# Fitting an Antibody to a Staphylococcal MarR-Type Protein

How does an antibody grip a surface where greasy side chains lie among charges and amides? Covering the hydrophobic groups releases water, but every polar group buried along the way needs a new partner. That is the problem posed by this mostly helical site on an HTH marR-type domain-containing protein from Staphylococcus.

Target: MEFTYSYLFRMISHEMKQKADQKLEQFDITNEQGHTLGYLYAHQQDGLTQNDIAKALQRTGPTVSNLLRNLERKKLIYRYVDAQDTRRKNIGLTTSGIKLVEAFTSIFDEMEQTLVSQLSEEENEQMKANLTKMLSSLQ

Starting antibody Fv: VH: QVQLQQSGAELARPGASVKLSCKASGYSFTSYTMQWLKQRPGQGLEWIGAISPFFDSTKFTQKFKDKATLTADKSSTTAYMQLSSLASEDSAVYYCARKKGIDIGFDYWGQGTTLTVSS VL: QAVVTQESALTTSPGETVTLTCRSSTGINPEVMSVNWVQEKPDHLFTGLIGGTTNRNPGVPARFSGSLIGDKAALIITGAQTEDEAIYFCALDHNGIFVFGGGTKLTVL

Here is the predicted structure of the unmutated complex.
């Protein structure tokens, strides 16, 4: 049973996506909404406008406007006036939005642990080193 | 057993830099943020900042954003805080503590690292 | 930045209920903020008690509870014990940025 690297990467990616989709279904958000919330979680201390989010997600203004409106309706984000520029509207996570992102983190950590659960510590270290070399070959 | 083991006492001169470490064990390092706090003699706790190893992101109070640099090494499950341009007011005990989300608050703490800045 | 204020000292007796309070100059809006409580015992022994304003950390005795009463957060110790003599800090959490109060010294006589 010898598989190409290409086949193994595709199968592992497919299985991880299937498991993630199953675990995240309970949160009633789209993948794009999840990425938006994660970005806010990581960067909101600096004050993020709708335009900042549009640039970061590489999306159009109307698309991001609809996305943010839906998140606001779900009470996962809120808007506030910038402390130094009253014309600037910033976007932040509510307590509910933060809790949702934190639940994502736990799910992805569990998936990572499952992925490597049959590897010894030495095997895991060597696998990461080898995968890093392969990645460097493609960059 | 969750354990946060901090590096030993430091003695430094004004203007120098120091790098403190916090080695985590007994839990999934990326599932928790690592928090850093300062306590000067006879004073309460002062929050410096935090690092999320999952998001590779940091947060700081305004006071410390130019004083402290936070990093984490996932392979050694060790968080680091570097303090620059040391002055006498930086003499304190520094703690690391972990936190998971909003609902679990600073549940495990390191033993503290004493920093003395002497002229 | 918010100013977080706590009683400097409180005295209670074993078996009594004591309430420690935590107030923020900006108010405490539960939609975007929460409060944590931390206990410091002698020789810098720190223990987190409460996260998310009301959630007891695993392993914390049931006599400790957290709540939001009016515009203040509260740590309530129902049936105080002599080992509860300690300094108690509240920390205001706004999106993972924390401001600590000055701490309350609780004496149990």

All structures and binding outcomes here are computed predictions, not measurements. Numbering runs sequentially along each chain. Binder residues are marked heavy or light, and all others belong to the target. Each trial starts from the parent sequence, the best design so far.

## The light loops and heavy CDR-H1

Problem: Light S34 has no lasting contact with the target. What is the expected outcome of light S34->A?

Solution: Probably unchanged binding, so the parent sequence stays. Alanine finds no partner either, suggesting that the hydroxyl matters little, although light N95 slips off I98.

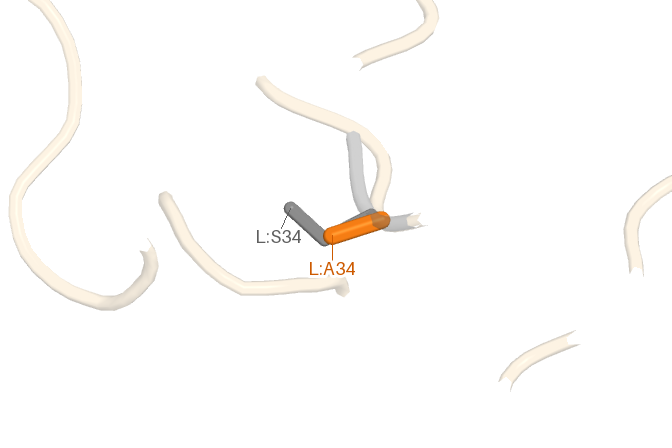
Light S34->A, with the old side chain gray and the new one orange; target residues, blue in close-ups, are too distant to appear here. Each close-up shows one of several predicted models, with close polar atoms joined by dashes; only those that persist from model to model count as bonds in the text.

Problem: Heavy S31 hydrogen-bonds to D109, and light N95 rests against Q44 and I98. Does pairing heavy S31->F with light N95->R raise, lower or preserve binding?

Solution: It raises predicted binding, and both swaps enter the parent sequence. The phenylalanine covers T105, F108, D109 and E112. The arginine keeps the old contacts, lies against Y78 and Y80, and hydrogen-bonds to both tyrosines and Q44. Heavy S28 also gains a hydrogen bond to Q113, and heavy K100 a salt bridge to D109. Larger side chains plausibly fill unused space, but neither swap can take sole credit.

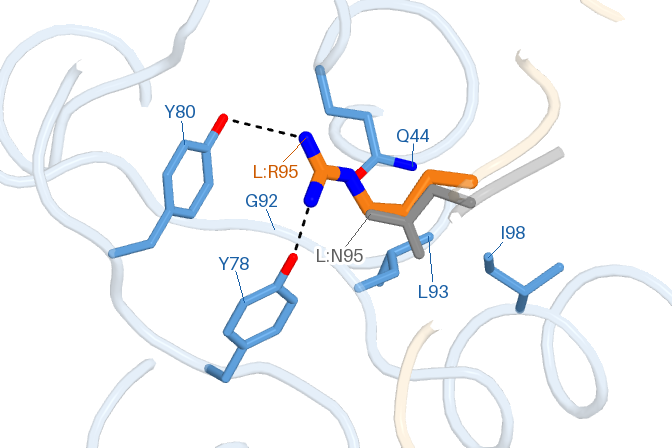
Light N95->R among target Q44, Y78, Y80 and I98.

Problem: Heavy S28 hydrogen-bonds to D109 and Q113. Heavy I102 touches T95, I98 and K99, with a backbone bond to E102. After heavy S28->R and heavy I102->V, how well does the antibody bind?

Solution: Probably less well. Arginine forms a salt bridge with D109 but gives up Q113, while valine keeps isoleucine's partners. Heavy F31 trades T105, F108 and E112 for S106, which may cost more than the charge pair returns.

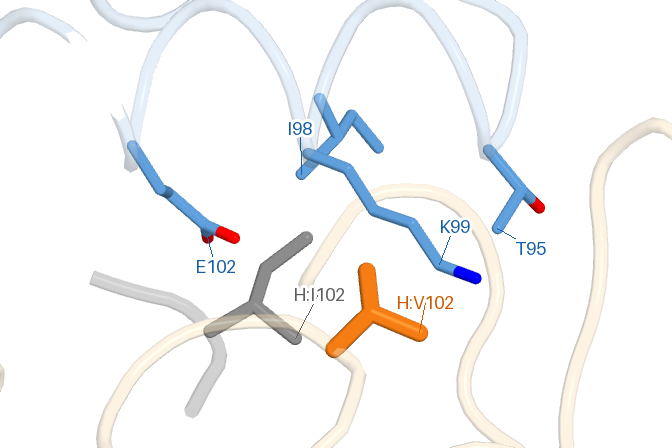
Heavy I102->V beside target T95, I98, K99 and E102.

## The target's aromatic patches

Problem: Light R95 engages Q44, Y78, Y80 and I98, and light I97 touches Q45. A colleague expects light R95->K with light I97->E to weaken binding. Is that so?

Solution: Yes, according to the prediction. Glutamate adds a hydrogen bond to Q45, but lysine reaches only Q44. Positive charge alone apparently cannot reproduce the contacts of arginine's flat guanidinium group.

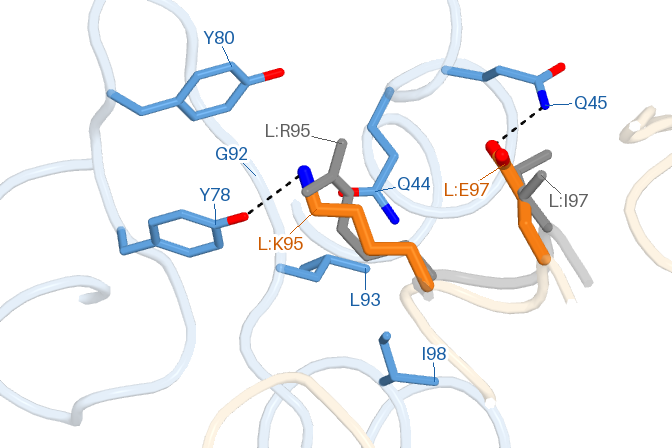
Light R95->K and light I97->E near target Q44, Q45, Y78 and Y80.

Problem: Heavy F31 covers T105, F108, D109 and E112, and heavy F54 also meets F108. What should we expect from heavy F31->W with heavy F54->D?

Solution: Probably far weaker binding. The complex cannot be modelled reliably, so there are no new contacts to read. One possible cause is the replacement of a ring beside F108 with a water-loving carboxylate.

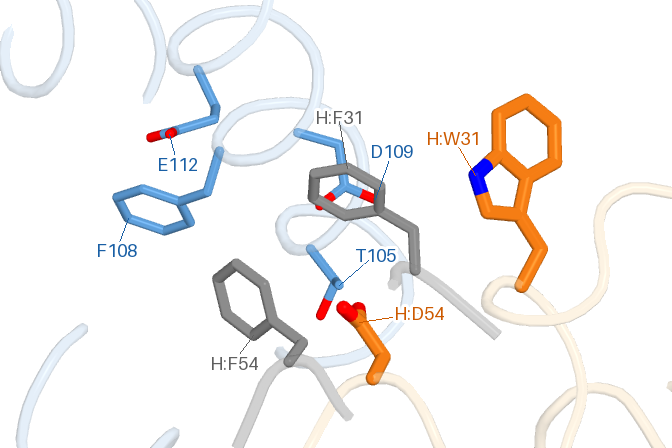
Heavy F31->W and heavy F54->D with target T105, F108, D109 and E112.

Problem: Heavy F31 sits on that same patch, while light R95 spans Q44, both tyrosines and I98. Does heavy F31->W with light R95->Q strengthen, weaken or preserve binding?

Solution: It weakens modelled binding. Tryptophan hydrogen-bonds to D109 but leaves F108 and E112, glutamine retains only Q44 and Y78, and heavy K100 loses its salt bridge. Reduced coverage at either patch could be responsible.

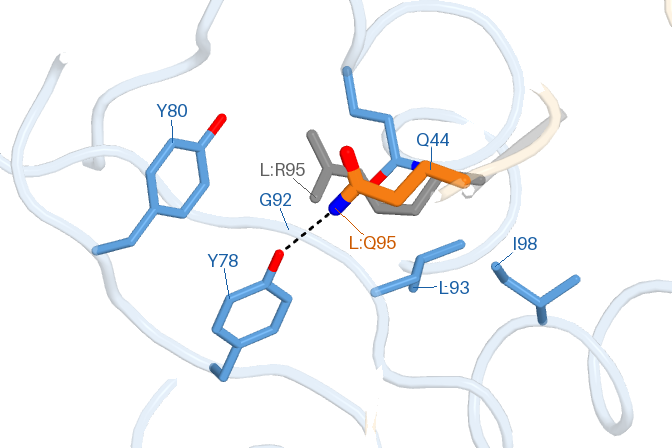
Light R95->Q facing target Q44, Y78, Y80 and I98.

## Heavy CDR-H3 and target E102

Problem: Heavy G101 only grazes E102, and light R95 holds Q44, Y78, Y80 and I98. How does binding fare after heavy G101->N and light R95->E?

Solution: Probably about as well as before, so neither swap is kept. Asparagine settles against E102, glutamate keeps only Q44 and Y78, and heavy F31 leaves E112. Gains and losses may cancel.

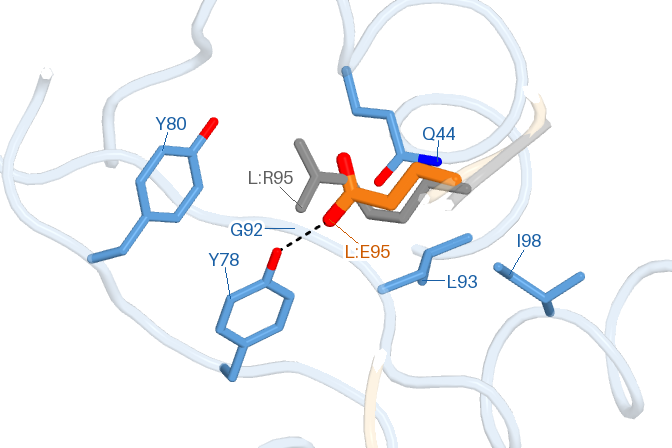
Light R95->E beside target Q44, Y78, Y80 and I98.

Problem: Heavy G101 offers E102 no side chain. Is my colleague justified in thinking that heavy G101->N alone binds more poorly?

Solution: No, it is predicted to bind more strongly and becomes the parent sequence. Asparagine leans on E102, probably filling a gap, and light R95 also reaches G92. This suggests that light R95->E offsets the benefit in the previous trial.

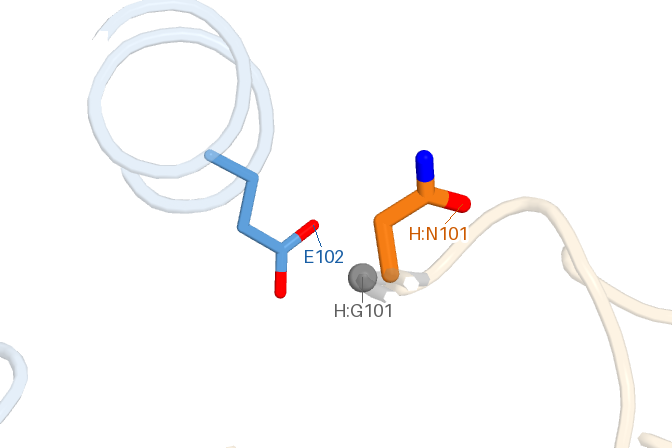
Heavy G101->N next to target E102.

## Heavy CDR-H2 and light CDR-L1

Problem: Heavy F55 nestles among Y41, A42, V101 and T105, and heavy S57 touches A42. What is the likely result of heavy F55->V with heavy S57->T?

Solution: Probably diminished binding. Threonine still meets A42, but valine makes no stable contact, seemingly being too short. Heavy S28 and light R95 also lose hydrogen bonds.

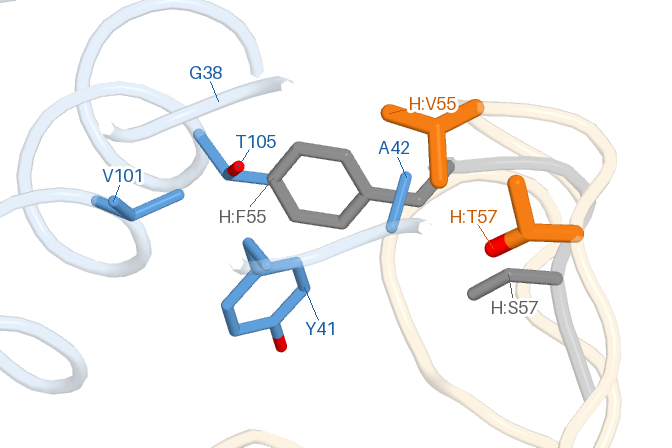
Heavy F55->V and heavy S57->T near target Y41, A42, V101 and T105.

Problem: Light E31 hydrogen-bonds to T95 through its backbone. Does light E31->N raise, lower or preserve binding?

Solution: It preserves predicted binding and is not adopted. The same bonds form, presumably because they do not depend on the side chain.

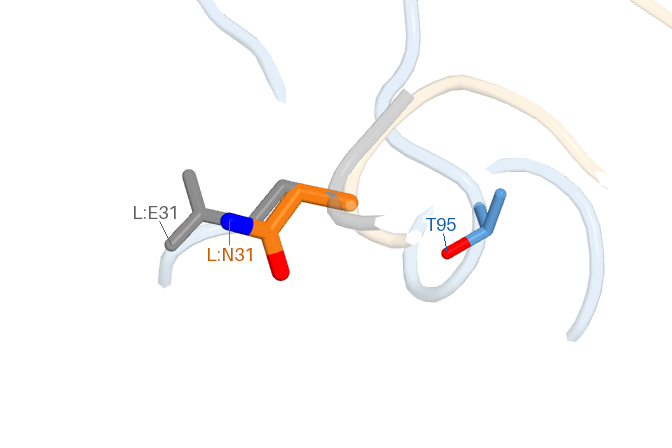
Light E31->N beside target T95.

Problem: Heavy F55 contacts Y41, A42, V101 and T105, while heavy K59 hydrogen-bonds to the backbone of Y41. After heavy F55->V and heavy K59->L, how well does the antibody bind?

Solution: Probably less well. Valine reaches only Y41, leucine exchanges the hydrogen bond for contact with Q45, and light R95 lets go of Q44. The missing ring is again a suspect, though neither trial isolates it.

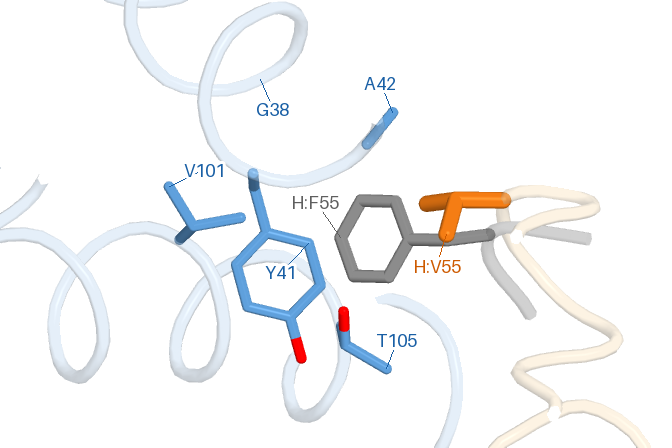
Heavy F55->V among target G38, Y41, A42, V101 and T105.

## Along the helix bearing target F108

Problem: Heavy N101 rests on E102. My colleague suspects that heavy N101->H weakens binding. Do you agree?

Solution: No, computed binding is comparable, and asparagine stays. Histidine keeps E102 and adds a hydrogen bond to S106, while light R95 loses its Q44 hydrogen bond and I98 contact. Either side chain seems able to fill the space.

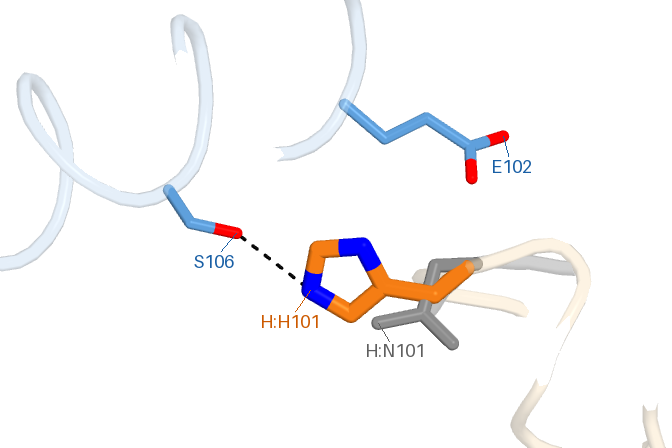
Heavy N101->H with target E102 and S106.

Problem: Heavy F31 now touches F108 and D109, and the backbone of light P30 bonds to T95. What do we expect from heavy F31->Y with light P30->E?

Solution: Probably unchanged binding, leaving the parent sequence in place. Tyrosine covers the same residues plus T105, and glutamate keeps the backbone bond. Both appear to conserve what their positions contribute.

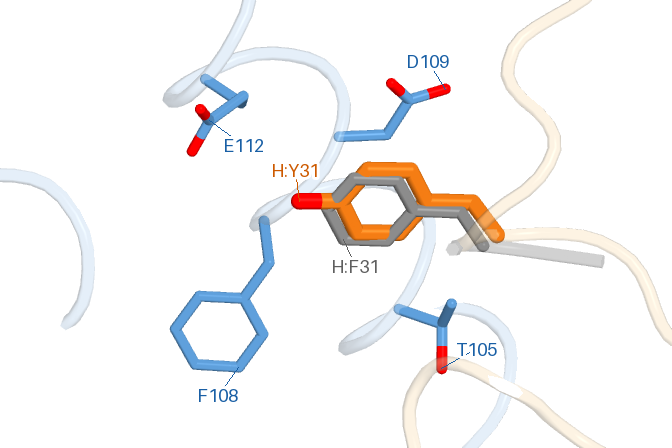
Heavy F31->Y against target T105, F108, D109 and E112.

Problem: Heavy F54 lies against T105 and F108. Does heavy F54->Q increase, decrease or maintain binding?

Solution: It decreases predicted binding. Glutamine keeps T105 but loses F108, and heavy F55 comes off T105. Since this swap is made alone, it points to a useful ring-to-ring contact.

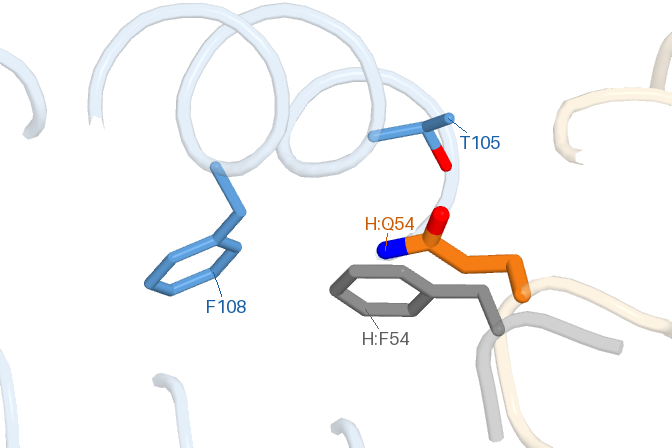
Heavy F54->Q beside target T105 and F108.

## Light CDR-L3 and the glutamine pair

Problem: Light E31 makes backbone bonds to T95, and light R95 contacts Q44, Y78, Y80, G92 and I98. How well does the antibody bind after light E31->D and light R95->L?

Solution: Probably about as well as before, and the parent sequence stands. Aspartate keeps the backbone bonds, while leucine touches just Q44 and Y80. Heavy K59 and heavy I102 gain some packing, but the contacts do not readily explain why losing arginine's hydrogen bonds costs so little.

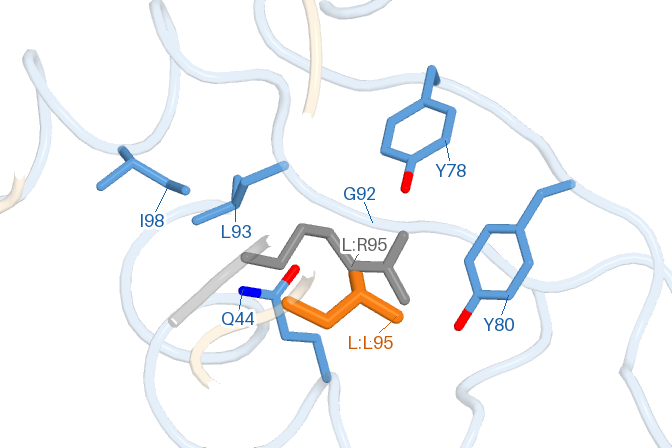
Light R95->L among target Q44, Y78, Y80, G92 and I98.

Problem: Light I97 sits against Q45. Does light I97->T weaken binding, as my colleague thinks?

Solution: No, expected binding is comparable, and the swap is not kept. Threonine, also branched, seems large enough to maintain the Q45 contact. Light H94 loses its bond to Y78, while heavy F55 picks up G38 and heavy K59 picks up Q45.

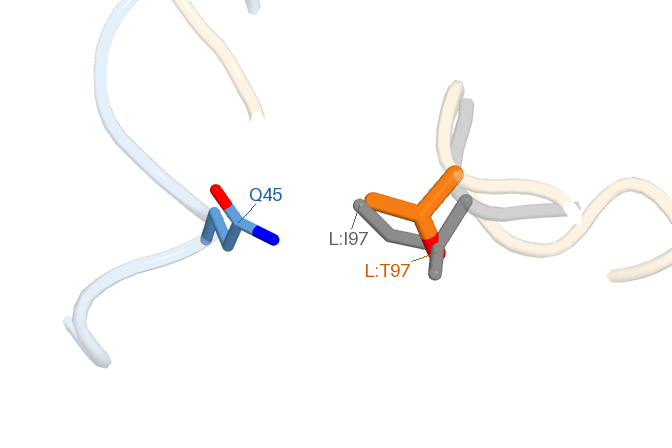
Light I97->T next to target Q45.

## The whole interface

The best design carries heavy S31->F, heavy G101->N and light N95->R. Its predicted binding is far better than that of the starting antibody, with moderate confidence in the modelled interface.

Final sequence: VH: QVQLQQSGAELARPGASVKLSCKASGYSFTFYTMQWLKQRPGQGLEWIGAISPFFDSTKFTQKFKDKATLTADKSSTTAYMQLSSLASEDSAVYYCARKKNIDIGFDYWGQGTTLTVSS VL: QAVVTQESALTTSPGETVTLTCRSSTGINPEVMSVNWVQEKPDHLFTGLIGGTTNRNPGVPARFSGSLIGDKAALIITGAQTEDEAIYFCALDHRGIFVFGGGTKLTVL

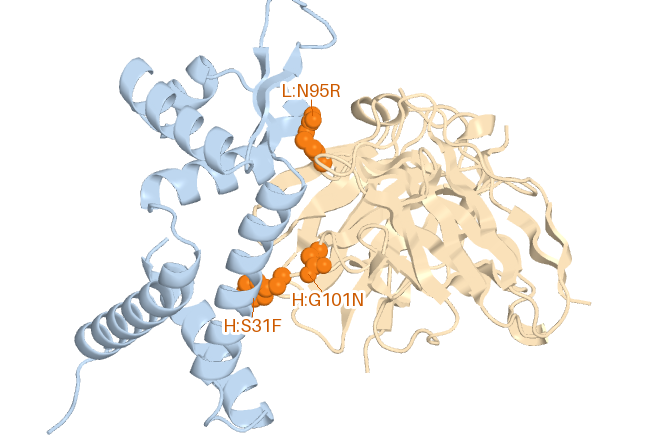
The final complex, with the target pale blue, the binder pale orange and the changed side chains as orange spheres.

The predictions favor aromatic rings against the target's helices: phenylalanine or tyrosine at heavy 31, phenylalanine at heavy 54 beside F108, and phenylalanine at heavy 55 near Y41 and V101. At heavy 101 they prefer asparagine or histidine to glycine, apparently to reach E102. Arginine at light 95 makes the richest contacts with Q44 and the tyrosines, although a leucine variant performs comparably.

Around these positions, the favored design keeps hydrophobic heavy I102 against I98, and salt bridges from heavy K100 to D109 and heavy D103 to K99, none of them tested alone. Light 30 and light 31 make backbone contacts and tolerate the swaps tried.

The predictions argue against polar replacements at heavy 54. Less certainly, because the evidence comes from paired swaps, they also disfavor shrinking heavy 55, tryptophan at heavy 31, and lysine, glutamine or glutamate at light 95. Across this site, a new hydrogen bond or salt bridge does not appear to repay lost packing against the target's aromatic rings.